Mutations in a minibinder designed against pyridoxamine 5'-phosphate oxidase

The target was pyridoxamine 5'-phosphate oxidase from Methanospirillum.

Target sequence: MTQITEFFKPGTTVNIATIDDGLPRVRPFQFQFESDGKLFFCTAKTKDVYNQLTKNPAIEFVATSPEYVTMRVSGKVTFTDDKNLKEKILSGNELIKTIYQTSDNPVFTLFYLDHGSVKISTMTGEPDKYLTF

Starting binder sequence: SLISKREIEEYREQFRDVLDEVLRKAREYKAQGDFDSLYALFQGLVRYFRVKVGDEIKPFEFLRLFLIEVQDELDVDFV

All structures and effects on binding were computed, not measured.

Design 1. F78L changed a residue in the binder's C-terminal loop, where Phe78 lay against target Pro28 and Phe29 and formed a backbone hydrogen bond with Pro28. The mutation was predicted to be tolerated, and the starting design remained the running best. Leu78 kept only the packing against Pro28, so the aromatic ring appeared dispensable.

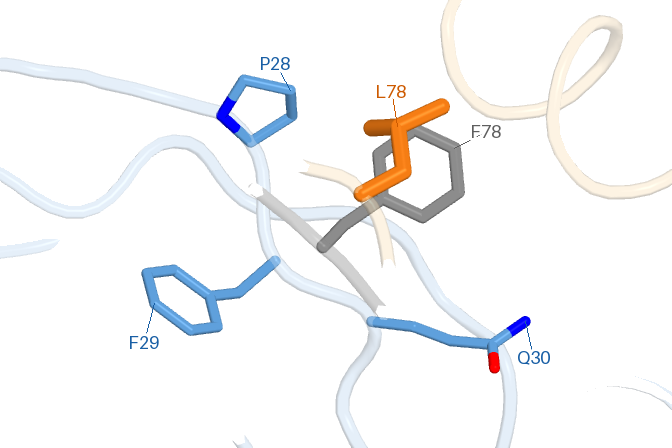
F78L near target Pro28, Phe29 and Gln30, with the old side chain in gray, the new one in orange and target residues in blue. In every panel, a dashed line is a polar contact in that particular model; the description keeps to bonds found in a majority of the models.

Design 2. E69Q removed a charge from binder helix 3, where Glu69 had no persistent contact with the target. Predicted affinity was essentially unchanged, and the mutation was not kept. Gln69 also stayed off the interface, which probably explains why the charge mattered little.

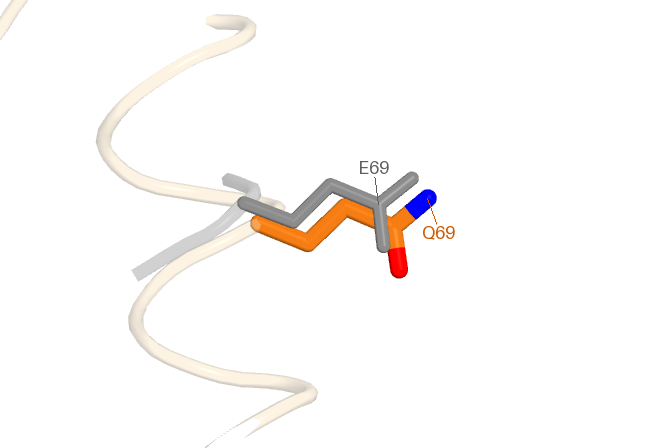
E69Q, with no target residue close enough to be drawn.

Design 3. F78L/V79F combined the earlier leucine substitution with a larger terminal residue. Binder Phe78 had contacted target Pro28 and Phe29, while Val79 had touched target Leu95 and Ile96 and hydrogen-bonded through its backbone to Lys47. The modelled interface improved, and this design became the running best. Leu78 rested on Pro28, and Phe79 kept the Lys47 bond while packing against Leu95 and Ile99. Since F78L alone had been neutral, the gain probably came from Phe79, whose ring could cover more of the hydrophobic face of the target helix.

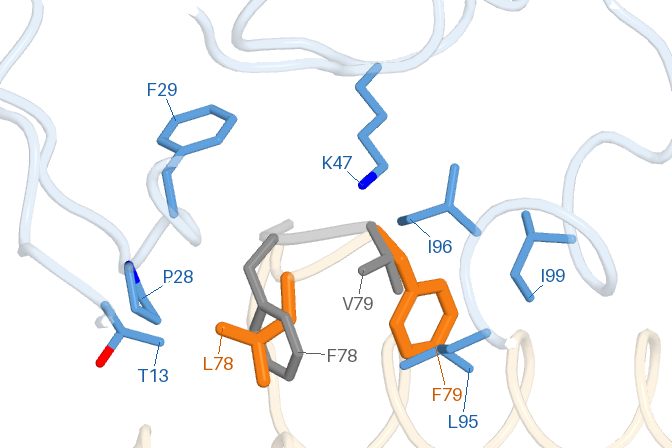
F78L/V79F with target Thr13, Pro28, Phe29, Lys47, Leu95, Ile96 and Ile99.

Design 4. F35L replaced a ring in binder helix 2 that sat against target Thr13 and Pro28. The design came out behind in the prediction and was dropped. Leu35 reached both residues, but binder Val76 lost contact with Pro28, and binder Asp77 lost its salt bridge to target Arg27. The broader ring may have filled this site better and helped to seat the binder's loop.

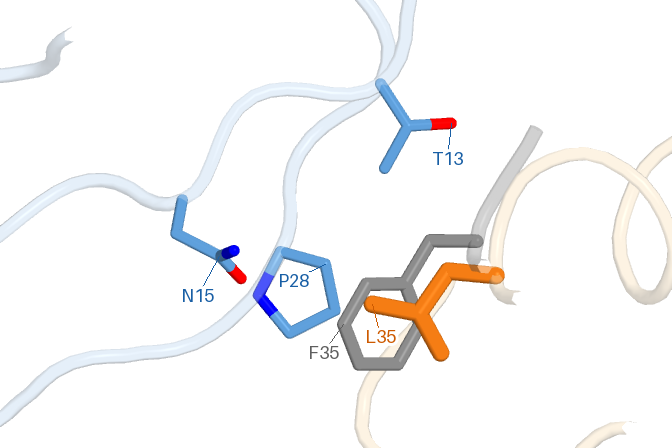
F35L with target Thr13, Asn15 and Pro28.

Design 5. Q43R/L63R introduced two arginines, in place of Gln43 in binder helix 2, which touched target Leu95, and Leu63 in helix 3, which touched target Thr98. Predicted affinity decreased sharply, and neither was kept. Arg63 still met Thr98, but Arg43 only grazed target Gln30 and Glu94, and binder Val46 lost contact with Leu95. A new salt bridge from binder Arg47 to Glu94 did not compensate. Long, charged side chains probably suited this largely nonpolar patch poorly, although the two effects could not be separated.

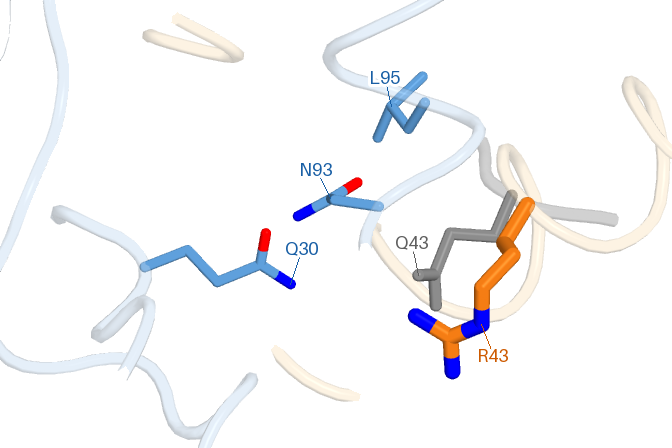
Q43R with target Gln30, Asn93 and Leu95.

Design 6. V46L/L78V enlarged binder Val46, which lay against target Glu94 and Leu95 from helix 2, and shortened Leu78, which rested on target Pro28. The modelled interface deteriorated, so the running best stood. Both new residues retained those partners, but binder Leu63 lost contact with target Thr98, and the hydrogen bonds from binder Tyr39 to target Gln30 and Asn93 disappeared. Extra bulk at position 46 may have shifted the helices, but neither mutation was tested alone.

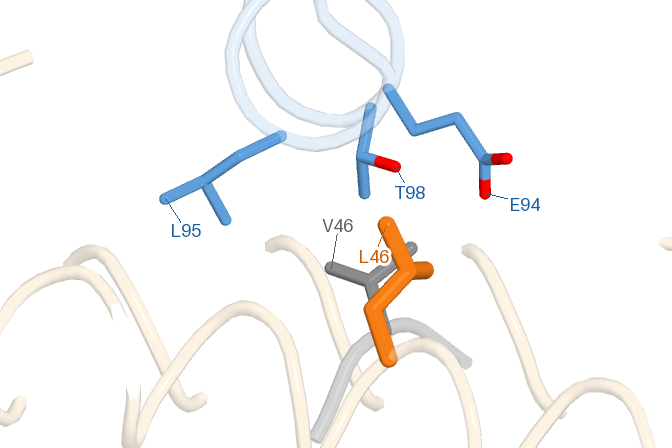
V46L with target Glu94, Leu95 and Thr98.

Design 7. F60H put a more polar ring in binder helix 3, where Phe60 only brushed target Thr98. The design came out level in the prediction and was not carried forward. His60 made similarly marginal contact, consistent with a position at the edge of the interface.

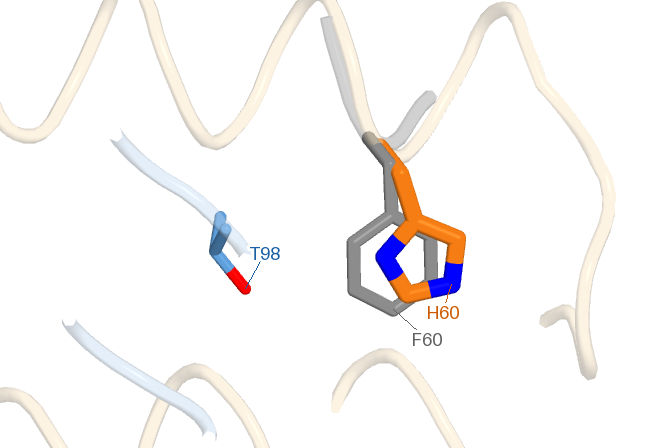
F60H beside target Thr98.

Design 8. V22F/F60W enlarged Val22 in binder helix 1, which had no regular target contact, and Phe60, at the fringe of target Thr98. The pair was predicted to be tolerated, leaving the running best in place. Phe22 stayed clear of the target, whereas Trp60 packed against Thr98. Added contact at this rim apparently offered little.

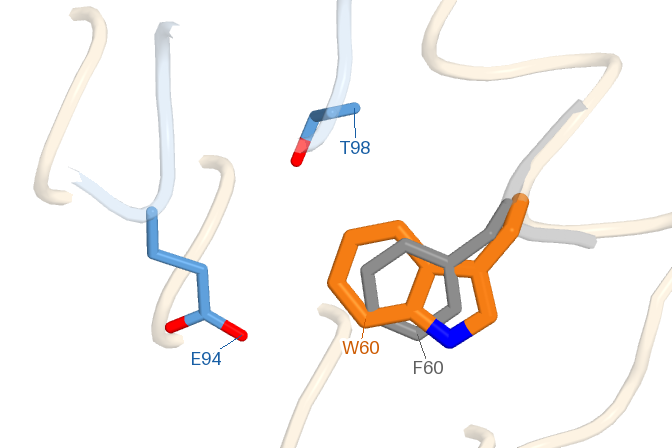
F60W with target Glu94 and Thr98.

Design 9. L78A trimmed the binder loop residue that rested on target Pro28 to a methyl group. Predicted affinity hardly moved, and Leu78 was retained. Ala78 left Pro28 and only skimmed target Lys47, suggesting that this side chain contributed little. Binder Tyr39 again lost its hydrogen bonds to target Gln30 and Asn93, so these also appeared expendable.

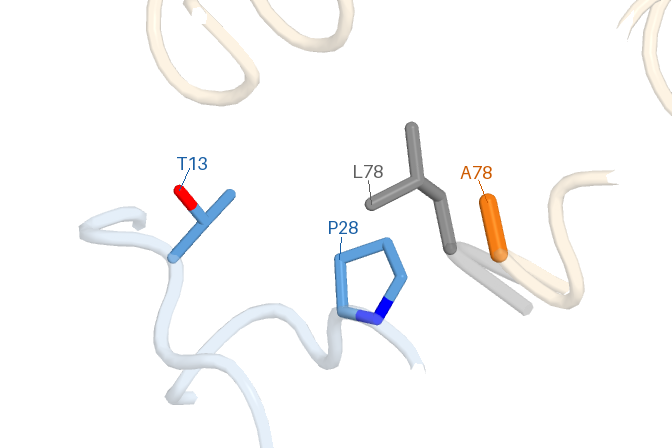
L78A with target Thr13 and Pro28.

Design 10. R50N/L67F replaced Arg50 in binder helix 2, which formed a salt bridge with target Glu94, and Leu67 in helix 3, which touched target Ile99. The combination was predicted to be strongly damaging and was discarded. Asn50 scarcely reached Glu94, although binder Arg47 formed a bridge to it instead. Phe67 contacted target Leu95 and Ile99, and binder Glu61 lost its hydrogen bond to target Gln101. Loss of the original charge pair, crowding by the ring, or both could have been responsible.

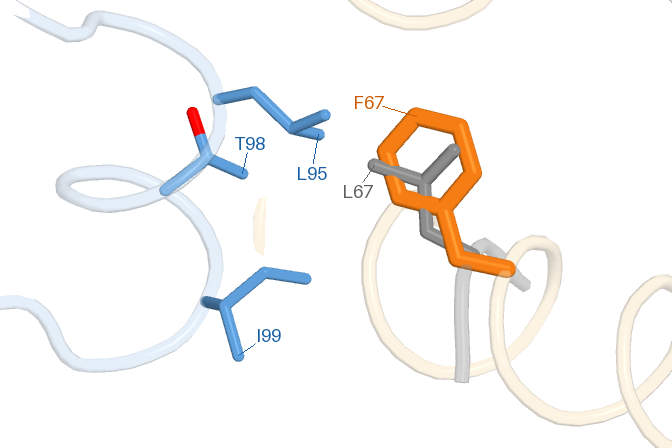
L67F with target Leu95, Thr98 and Ile99.

Design 11. D36Q lengthened and neutralized Asp36 in binder helix 2, which hydrogen-bonded to the side chain and backbone of target Thr13. The modelled interface neither improved nor deteriorated, and the mutation was set aside. Gln36 kept these bonds and added one to the backbone of target Gly11, while binder Phe35 lost contact with Thr13. Hydrogen bonding here apparently did not require a negative charge.

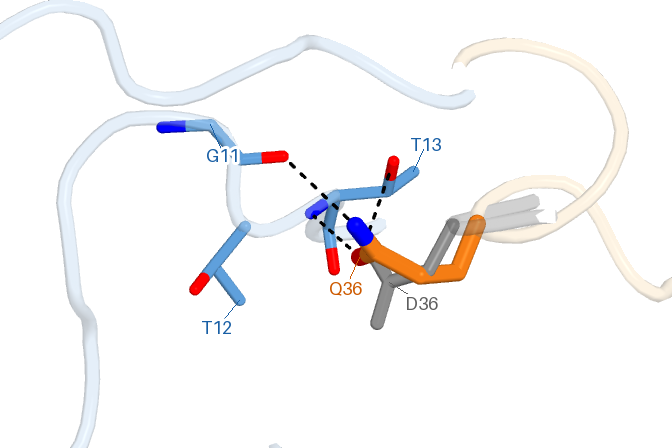
D36Q with target Gly11, Thr12 and Thr13.

Design 12. F42L exchanged an aromatic side chain for an aliphatic one in binder helix 2, where Phe42 lay against target Leu95. Predicted affinity increased, making this the running best. Leu42 kept that contact, and binder Leu67 now reached target Leu95 and Thr98 as well as Ile99, although binder Val76 and Leu78 moved off target Pro28. The smaller residue may have let helix 3 settle more closely on the target helix.

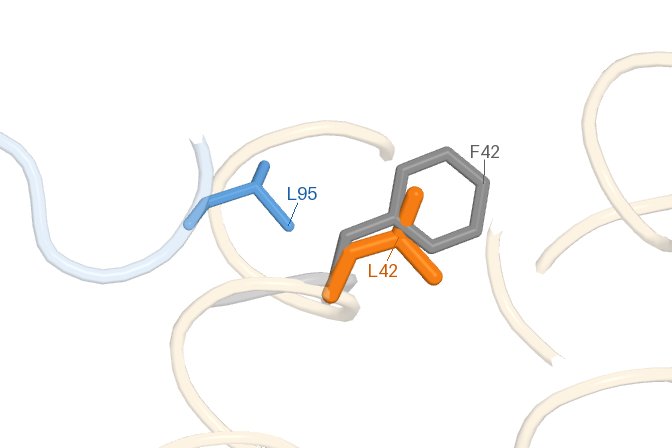
F42L beside target Leu95.

Design 13. S37A removed a hydroxyl group from Ser37 in binder helix 2, which had no lasting contact with the target. The mutation was predicted to be neutral and was not adopted. Ala37 made no steady contact either, so there was probably little to gain or lose.

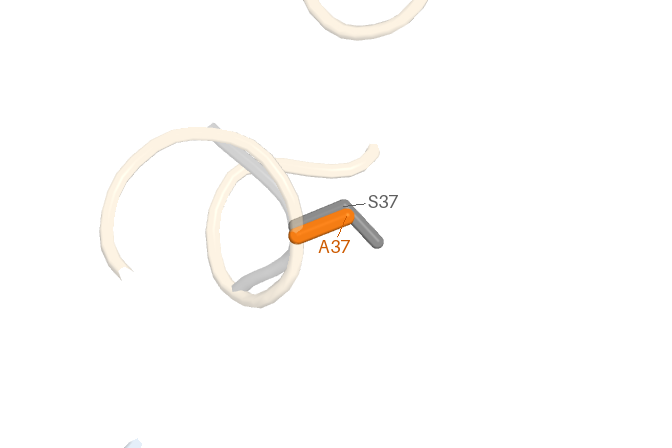
S37A, with no target residue near enough to be shown.

Design 14. Y39M replaced Tyr39 in binder helix 2, which in the running best lay against target Thr13, Gln30 and Leu95. The design came out ahead in the prediction and became the running best. Met39 kept the Gln30 and Leu95 contacts. In the binder's loop, Leu78 packed against target Pro28 and Phe29 and Asp77 regained a backbone hydrogen bond to target Lys47, although Phe79 lost contact with Leu95. A slimmer, flexible side chain may have left the loop more room.

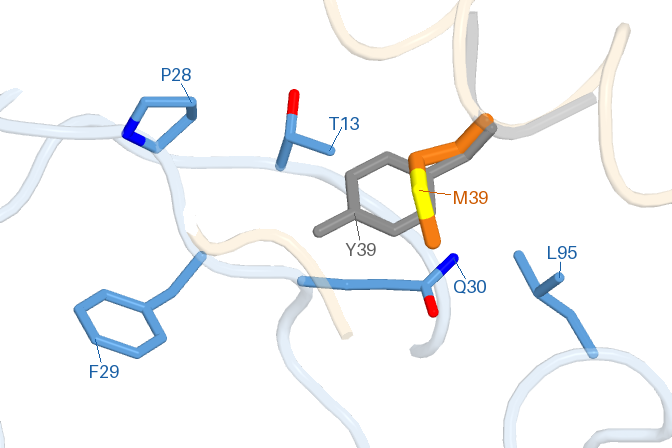
Y39M with target Thr13, Pro28, Phe29, Gln30 and Leu95.

Design 15. L63A/R64P altered adjacent residues in binder helix 3, where Leu63 touched target Thr98 and Arg64 lay across Thr98 and Ile99. The modelled interface deteriorated severely, and the running best was unchanged. No reliable binding arrangement emerged, so new contacts could not be assigned. Alanine offers less packing surface and proline tends to disrupt helices, but the share of each was unknown.

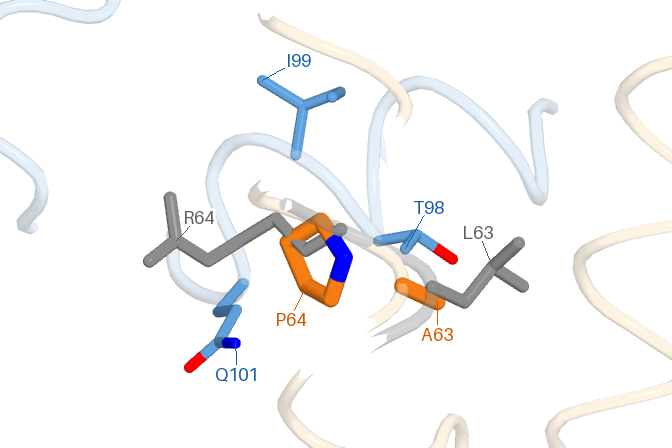
L63A/R64P with target Thr98, Ile99 and Gln101.

Design 16. R64F changed only binder Arg64, the helix 3 residue spanning target Thr98 and Ile99. This design fell far behind in the prediction and was rejected. The binder could not be placed with confidence, so contacts offered no explanation. Arginine may have suited the site because its flexible stem could pack while its charged tip stayed in water, a combination that neither phenylalanine nor proline provides.

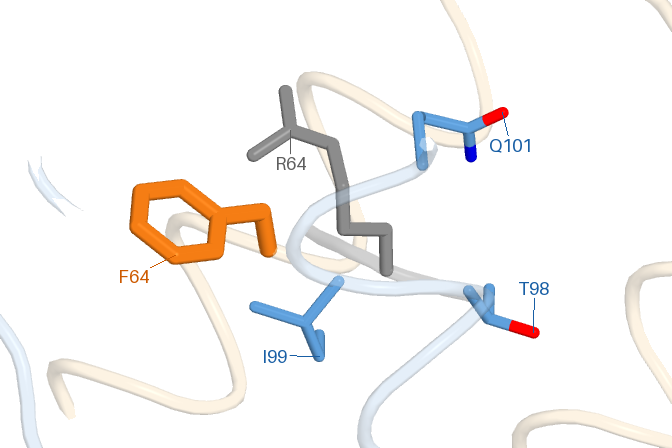
R64F with target Thr98, Ile99 and Gln101.

Design 14 was the best overall. It carried Y39M/F42L/F78L/V79F, had a confidently modelled interface and came out far ahead of the starting design in the prediction.

Final binder sequence: SLISKREIEEYREQFRDVLDEVLRKAREYKAQGDFDSLMALLQGLVRYFRVKVGDEIKPFEFLRLFLIEVQDELDVDLF

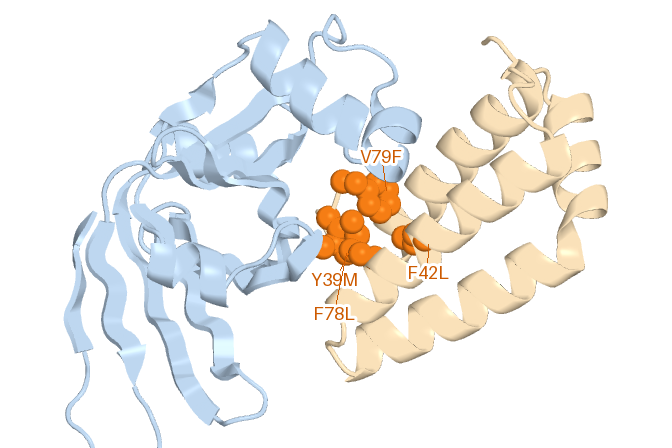
The final complex, with the target in pale blue, the binder in pale orange and side chains that differ from the start as orange spheres.

The predictions favored close nonpolar packing around target Leu95, Thr98 and Ile99, with side chains sized to each site. On the binder, methionine at 39 and leucine at 42 were preferred to the original aromatic residues, whereas phenylalanine was favored at 79, against target Ile99, and at 35, against target Thr13 and Pro28. Arginine was favored at 64. The predictions also supported keeping binder Gln43, Val46, Leu63 and Leu67 against the target helix and Arg50 paired with target Glu94, although these were changed only in double mutants.

At the polar edges, aspartate or glutamine at binder position 36 could hydrogen-bond to target Thr13, and the backbone of the binder's loop engaged target Lys47. Binder positions 22, 37, 60, 69 and 78 accepted substitutions with little predicted effect. The changes to avoid, according to the predictions, were a smaller residue at 35, phenylalanine at 64, and the pairs Q43R/L63R, V46L/L78V, R50N/L67F and L63A/R64P, each of which altered packing residues facing the target helix.